# Shaping a helical minibinder against a SiaC family protein

A serine at the tip of a helix marks this binding site, with hydrophobic side chains beside it and a run of acidic ones beyond. It belongs to the target, a bacterial SiaC family regulatory phosphoprotein domain-containing protein. Facing it is a 64-residue minibinder with two helices.

Target sequence: MENIKIEATDRSPEIDFDFANNKFNLRGESYPEDVTAFYGPVVAKLEEHLGNQDGAAIAFNFELIYFNSSSAKILMGLFDLLDDTADDGNEVTITWAYEEEDDNMQELGEEFGEDLENAKFVLKEIAT

Starting binder: NERVKELEAAFDAYMDSVKAPEEAVGEPGPEDKEMFLKLIKIGVALYRFVKREQKAAERAARNQ

This is the structural model for those sequences.
């Protein structure tokens, strides 16, 4: 599957999906004008790829500064997808990176990760 | 399951009602960010509840 690289904008995050190495990054701010148009294609490809993995090591890193409620729905679905991928026999690590002193983003990460059953969840503080 | 579909619709309606301050006007202050955090926490809890109900309905369907 061909890698996906989308540059960040003021309203949408950087997407860096390295399917060959199972390393996935979502970085920046997320309040795109049309969340379905932005995320739909990339999530569909991610779902297809992850569904074909068996016994793989998979790393997904979130480094979000800001997001809106429609993006939050996407994030909830991504956490669910990653946890299901781990349940299917993969070693999935989810990293939630947050800036030093950003207590709100840290708490959001804790909330998204609280009920993961299968994937590993890592909170990572970033020095600013 | 009609109950699960109602819960899914309620979740979608709730999330549609939650607007980040940036989506409306101006620059957000600390209080706006704290309110958004609380509303998203409720959204995550609702999402989890809906997913648990979906799994329960799927198990019930398999046992019939």
């Amino acid at each position: 599957m061909e890698n996906i690289k989308i540059e960040a904008t003021d309203r949408s995050p950087e997407i860096d999906f390295d399917f060959a190495n199972n390393k996935f990054n979502l970085r920046g701010e997320s309040y795109p004008e049309d969340v379905t148009a932005f995320y739909g294609p990339v999530v569909a490809k991610l779902e297809e790829h992850l569904g074909n993995q068996d016994g793989a090591a998979i790393a997904f890193n979130f480094e979000l500064i800001y997001f809106n409620s429609s993006s939050a729905k996407i994030l909830m679905g991504l956490f669910d997808l990653l946890d299901d991928t781990a349940d299917d026999g993969n070693e999935v690590t989810i990293t939630w990176a947050y800036e030093e002193e950003d207590d709100n983003m840290q708490e959001l990460g804790e909330e998204f990760g609280e009920d993961l059953e299968n994937a590993k969840f890592v909170l990572k503080e970033i020095a600013t | 399951n009609e109950r699960v579909k109602e819960l899914e619709a309620a979740f979608d309606a709730y999330m549609d009602s939650v607007k980040a301050p940036e989506e409306a006007v101006g620059e957000p202050g600390p209080e706006d960010k704290e309110m958004f955090l609380k509303l998203i926490k409720i959204g995550v809890a609702l999402y989890r509840f809906v997913k648990r109900e979906q799994k329960a309905a799927e198990r019930a369907a398999r046992n019939q």

Every structure and outcome here reflects a computational model's reading of the interface, and none was measured in a lab. Each step makes one swap in the binder and compares it with the parent, the best design so far. A swap is carried forward only if it improves on that parent.

## Step 1: p.Phe11Trp

Phe11, on the binder's first helix, rests against the target's Lys73 and Met76. With tryptophan here, predicted binding is about the same. The larger ring keeps both neighbours, and binder Asp16 gains a salt bridge to Lys73. There seems to be room for extra aromatic bulk, but little reward.

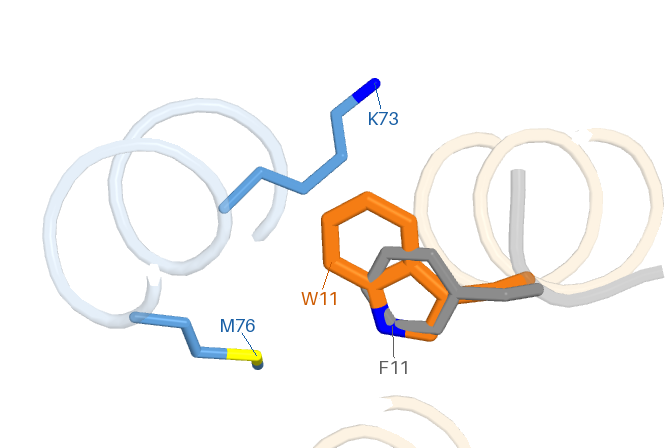
The p.Phe11Trp swap beside target Lys73 and Met76, with the old side chain in gray, the new one in orange and target residues in blue. Dashes in these pictures mark polar contacts in a single prediction; some don't hold up in repeat predictions, and the text doesn't count them.

## Step 2: p.Lys51Tyr

On the second helix, Lys51 forms a salt bridge with target Asp80. Tyrosine is predicted to weaken binding. It only grazes Asp80, though the lost charge pair need not be the cause: a bulky, rigid ring may simply suit this spot poorly.

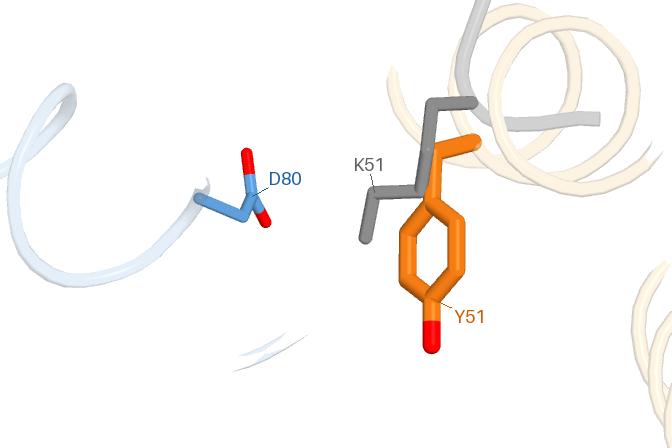
The p.Lys51Tyr swap beside target Asp80.

## Step 3: p.Lys51Gln

The same lysine, paired with target Asp80, now becomes glutamine. Predicted affinity hardly moves. The neutral, flexible side chain scarcely reaches Asp80, which suggests that the salt bridge contributes little.

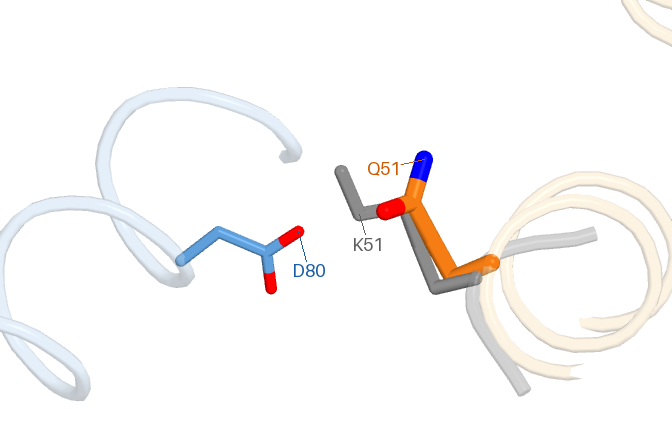
Target Asp80 and the p.Lys51Gln swap.

## Step 4: p.Val18Ile

Val18 lies against target Ser69 and hydrogen bonds to it through the backbone. Isoleucine leaves predicted binding essentially unchanged. Both contacts survive, as might be expected when one branched hydrophobic residue replaces another and the hydrogen bond needs no binder side chain.

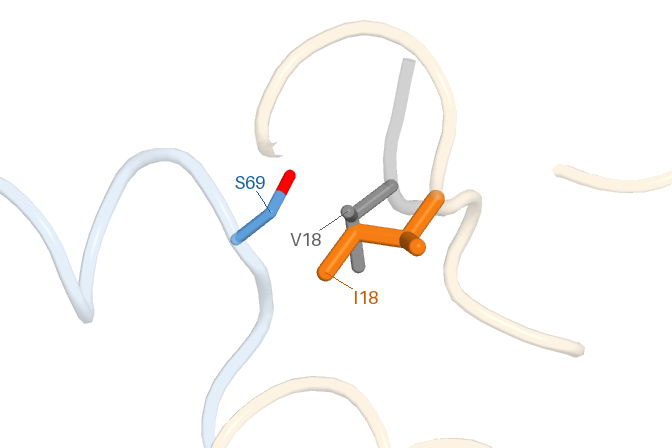
The p.Val18Ile swap next to target Ser69.

## Step 5: p.Ile40Phe

Ile40, on the second helix, nestles among the target's Ser69, Ala72 and Leu108. Predicted affinity is lower with phenylalanine. The ring keeps Ala72 and Leu108 but trades Ser69 for target Phe67, while binder Asp16 picks up a salt bridge to target Lys73. Both side chains are hydrophobic, so size or shape is the likely problem.

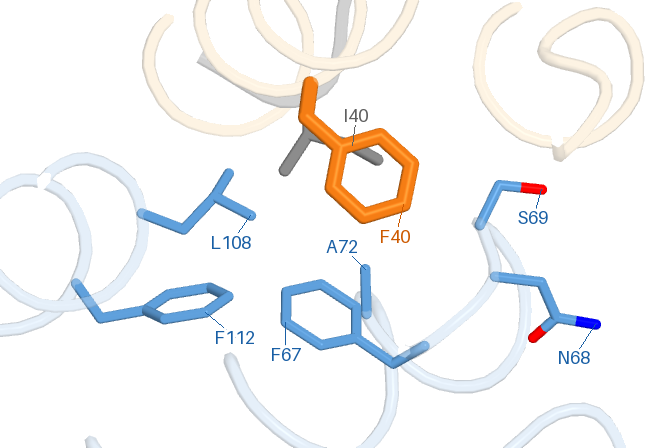
The p.Ile40Phe swap among target Phe67, Ser69, Ala72 and Leu108.

## Step 6: p.Val44Tyr

One turn along, Val44 touches target Met76, Glu111 and Phe112. Tyrosine makes no clear difference to predicted binding. It keeps those partners and reaches target Asp115. Elsewhere, binder Lys33, Glu34 and Leu37 gain contacts with target Asp102, Asn104 and Phe67 respectively, while binder Arg48 loses its hydrogen bond to the Glu111 backbone. The gains and the loss may offset each other.

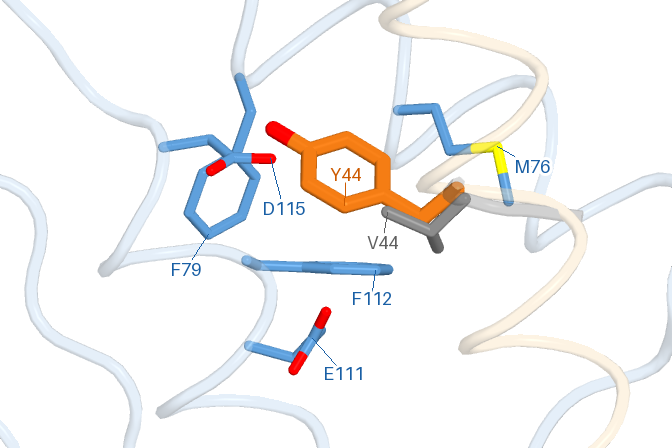
The p.Val44Tyr swap with target Met76, Glu111, Phe112 and Asp115.

## Step 7: p.Lys41Arg

Lys41 makes a salt bridge with target Glu107 and leans on Glu111. With arginine, predicted affinity stays level. The new residue preserves both interactions and also touches target Leu108, so either long, positive side chain appears to serve on this acidic helix.

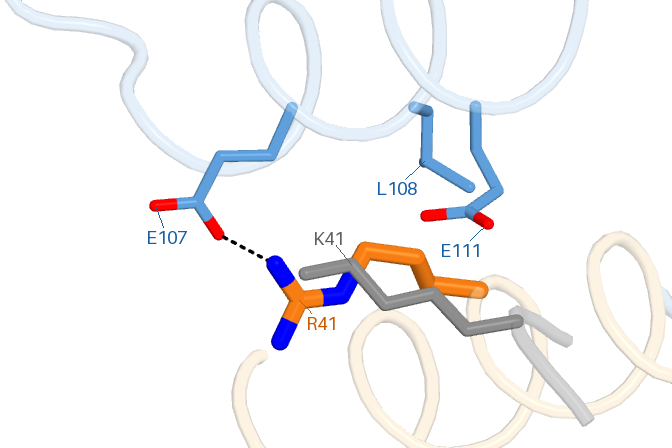
The p.Lys41Arg swap facing target Glu107, Leu108 and Glu111.

## Step 8: p.Lys41Gly

Glycine now replaces the lysine that meets target Glu107 and Glu111. Predicted binding is weaker. The salt bridge disappears, leaving only faint contact with target Leu108 and Glu111. Losing the side chain probably matters, and glycine's tendency to destabilize helices may add to the cost.

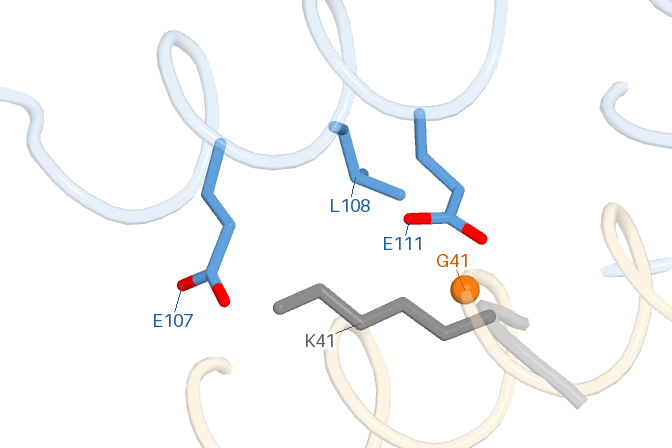
Target Glu107, Leu108 and Glu111 around p.Lys41Gly.

## Step 9: p.Arg48His

Arg48 forms salt bridges with the target's Glu111, Glu114 and Asp115, and hydrogen bonds to the Glu111 backbone. Histidine gives much the same predicted affinity. Those polar links give way to packing against target Phe112 and Asp115. Binder Lys41 also settles against target Glu107 and Leu108, while binder Glu22 stops packing against target Tyr66. The new packing may compensate for the lost charge pairs.

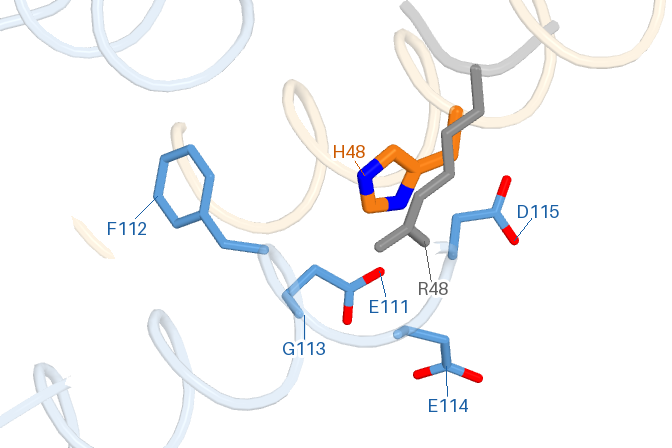
The p.Arg48His swap near target Glu111, Phe112, Glu114 and Asp115.

## Step 10: p.Ala24Glu

Ala24, near the end of the first helix, has no lasting contact with the target. Predicted binding holds steady with glutamate. It finds no partner either, so the added charge probably just faces solvent.

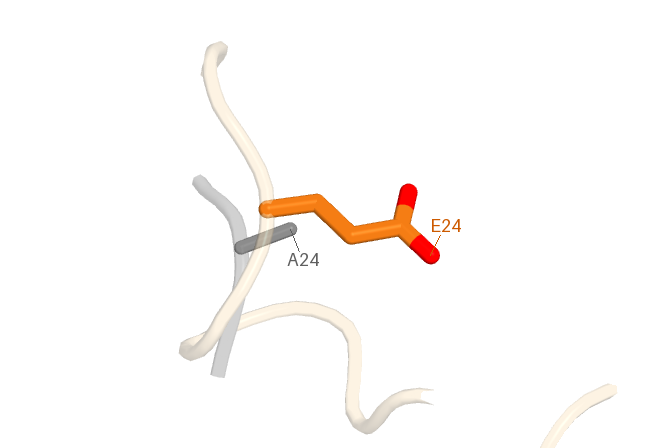
The p.Ala24Glu swap, with no target residue close enough to draw.

## Step 11: p.Lys51Met

Methionine takes the place of the lysine that pairs with target Asp80. The swap is predicted to have little effect on binding. Like glutamine, methionine only brushes Asp80. Flexible side chains seem acceptable here with or without a charge, which points to the ring as tyrosine's drawback.

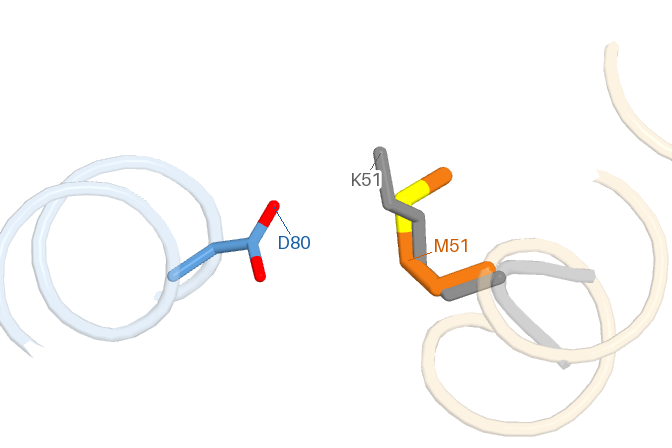
The p.Lys51Met swap opposite target Asp80.

## Step 12: p.Ile40Tyr

Ile40, seated against target Ser69, Ala72 and Leu108, becomes tyrosine. This is predicted to weaken binding severely. The binder can no longer be placed reliably, so there are no new contacts to interpret. Together with phenylalanine, the result suggests a space ill suited to aromatic rings, where burying a hydroxyl could cost still more.

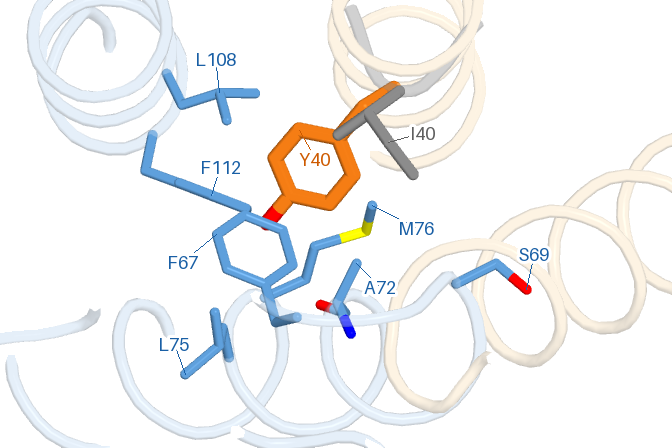
The p.Ile40Tyr variant laid onto the parent's pose, near target Phe67, Ser69, Ala72 and Leu108.

## Step 13: p.Lys33Phe

Early in the second helix, Lys33 makes only glancing contact with target Tyr66 and Asn104. Predicted affinity is similar with phenylalanine. Its ring rests against Tyr66, but this aromatic pairing at the edge of the site apparently adds little.

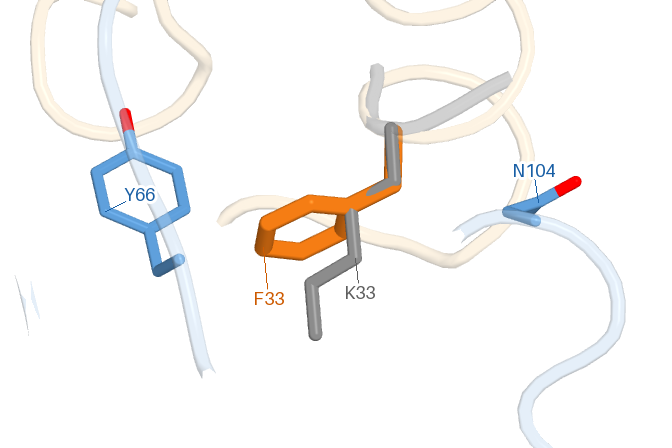
The p.Lys33Phe swap beside target Tyr66 and Asn104.

## Step 14: p.Met15Leu

Met15, on the first helix, lies across the target's Ser69, Lys73 and Met76, and its backbone hydrogen bonds to Ser69. With leucine, predicted binding is far weaker. No dependable arrangement of the complex emerges, so any explanation is tentative. Methionine's slender, flexible chain may fit a surface that branched leucine cannot follow.

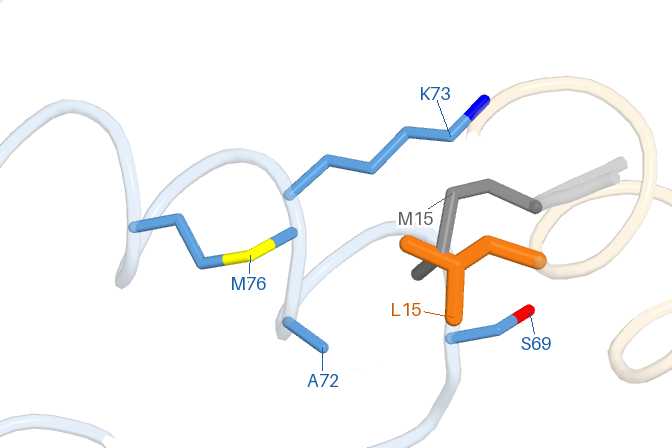
The p.Met15Leu swap with target Ser69, Ala72, Lys73 and Met76.

## Step 15: p.Arg52Lys

Arg52 sits just within reach of target Asp115. Lysine leaves predicted affinity about where it was. The shorter side chain has no consistent target contact, and there was probably little to lose.

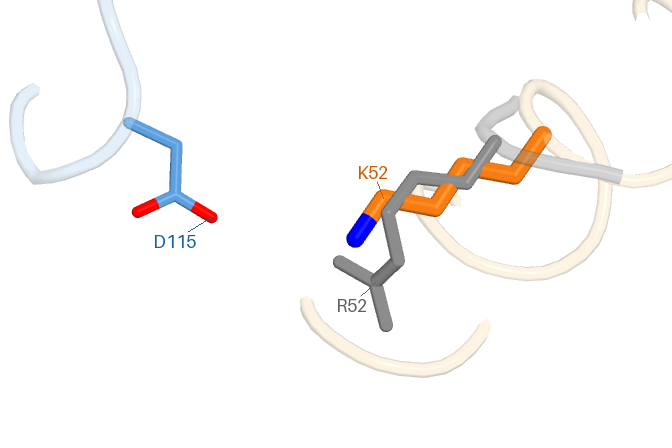
The p.Arg52Lys swap near target Asp115.

## Step 16: p.Glu31Lys

Glu31, near the start of the second helix, makes no regular contact with the target. Reversing its charge is predicted to strengthen binding, and this variant becomes the parent.

Lys31 has no steady partner either. Instead, binder Lys41 gains packing against target Glu107 and Leu108, and binder Ala45 meets target Glu111, while binder Ala20 leaves target Asn68. The effect looks indirect: a more positive binder may better complement this acidic surface.

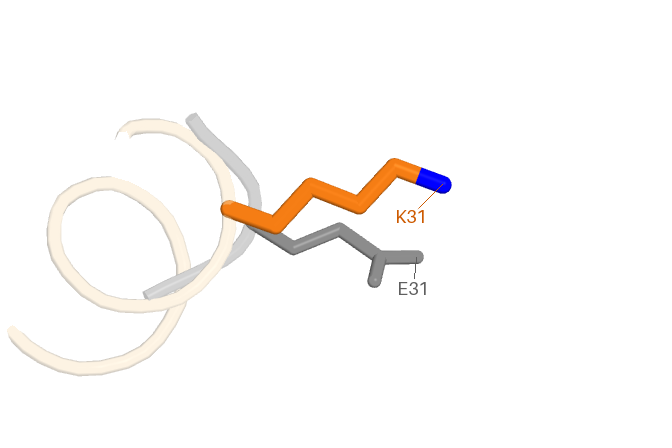
The p.Glu31Lys swap, with the old binder laid onto the new pose and no target residue close enough to draw.

## Step 17: p.Pro21Leu

In the parent carrying Lys31, Pro21 sits late in the first helix without a stable target contact. Predicted affinity is much higher with leucine, and the new parent keeps both swaps.

Leu21 also stays clear of the target, but nearby contacts change. Binder Glu22 trades its hydrogen bond with target Tyr66 for one with Ser69 and packs against that serine. In the binder's loop, Glu27 gains a salt bridge to target Arg11. Farther away, binder Phe11 loses touch with target Lys73. Proline lacks the backbone hydrogen that helices use for bonding, so replacing it plausibly lets the helix end and loop take a better-fitting shape.

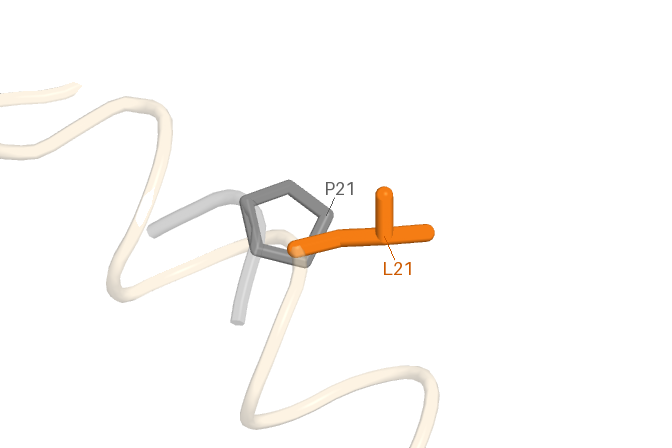
The p.Pro21Leu swap, with no target residue near enough to show.

## Step 18: p.Val18Asn

In the parent with Leu21 and Lys31, Val18 still rests on target Ser69. Asparagine brings no real change in predicted binding. It hardly touches the serine, suggesting that close packing from this position is dispensable.

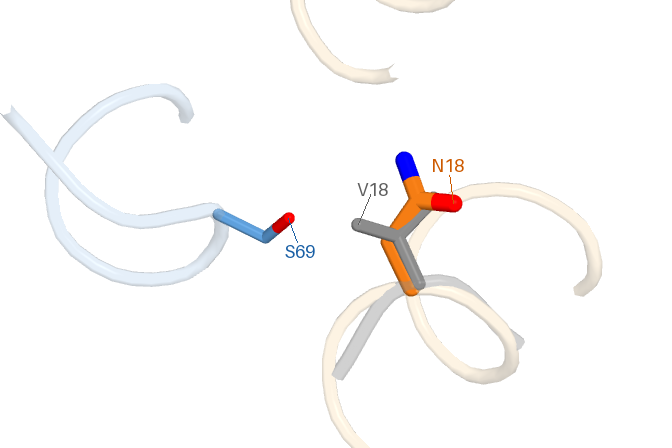
Target Ser69 beside the p.Val18Asn swap.

## Step 19: p.Lys38Thr

Lys38, on the second helix, only skims target Asn104. With threonine, predicted affinity is about equal to the parent's. Contact with Asn104 stays marginal, and binder Lys33 loses its packing against target Tyr31. Position 38 appears to matter little to the interface.

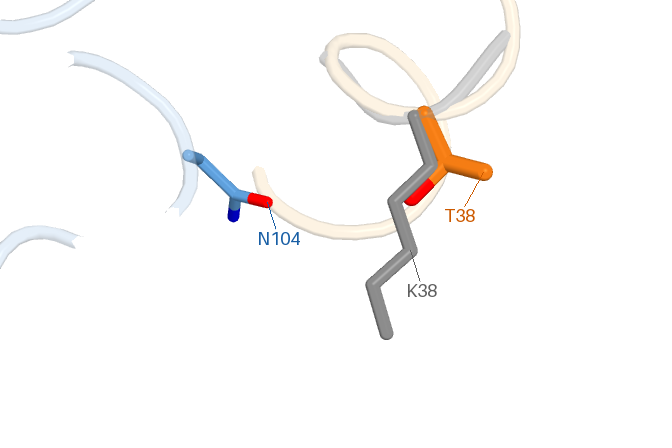
The p.Lys38Thr swap next to target Asn104.

## The resulting design

The best design is p.Pro21Leu + p.Glu31Lys. Its interface is modelled with confidence, and its predicted binding is far stronger than the starting binder's.

Final binder: NERVKELEAAFDAYMDSVKALEEAVGEPGPKDKEMFLKLIKIGVALYRFVKREQKAAERAARNQ

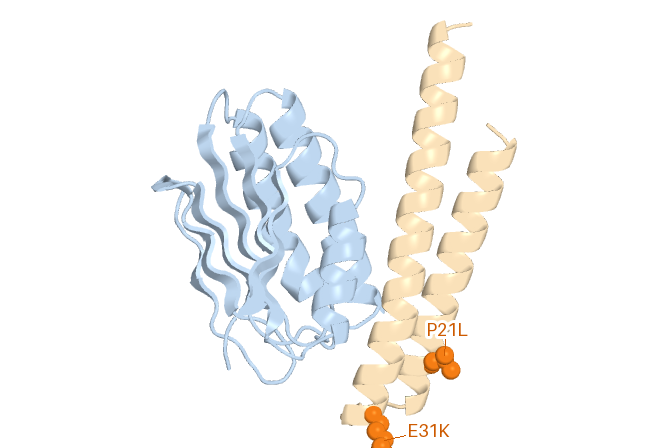
The whole final complex, with the target in pale blue, the binder in pale orange and the side chains from p.Pro21Leu + p.Glu31Lys as orange spheres.

## What this target wants from a binder

The predictions favor a closely fitted hydrophobic centre around target Ser69, with methionine at binder position 15 and isoleucine at 40. Binder Phe11, Leu37, Val44 and Tyr47 extend the packing over target Met76, Leu108 and Phe112. Positions 11 and 44 accept larger rings without benefit, while 37 and 47 remain untested.

Along the target's acidic stretch, the predictions favor lysine or arginine at binder position 41, facing target Glu107. The salt bridges from binder positions 48 and 51 look more replaceable. The swaps to avoid are leucine at 15, aromatic rings at 40, glycine at 41 and tyrosine at 51.

Both predicted gains come from residues with no steady target contact. Lysine is favored over glutamate at 31, and leucine over proline at 21, the latter accompanied by new links from binder Glu22 and Glu27 to target Ser69 and Arg11. The modelled results therefore favor preserving the central fit while tuning the charge and backbone shape around it.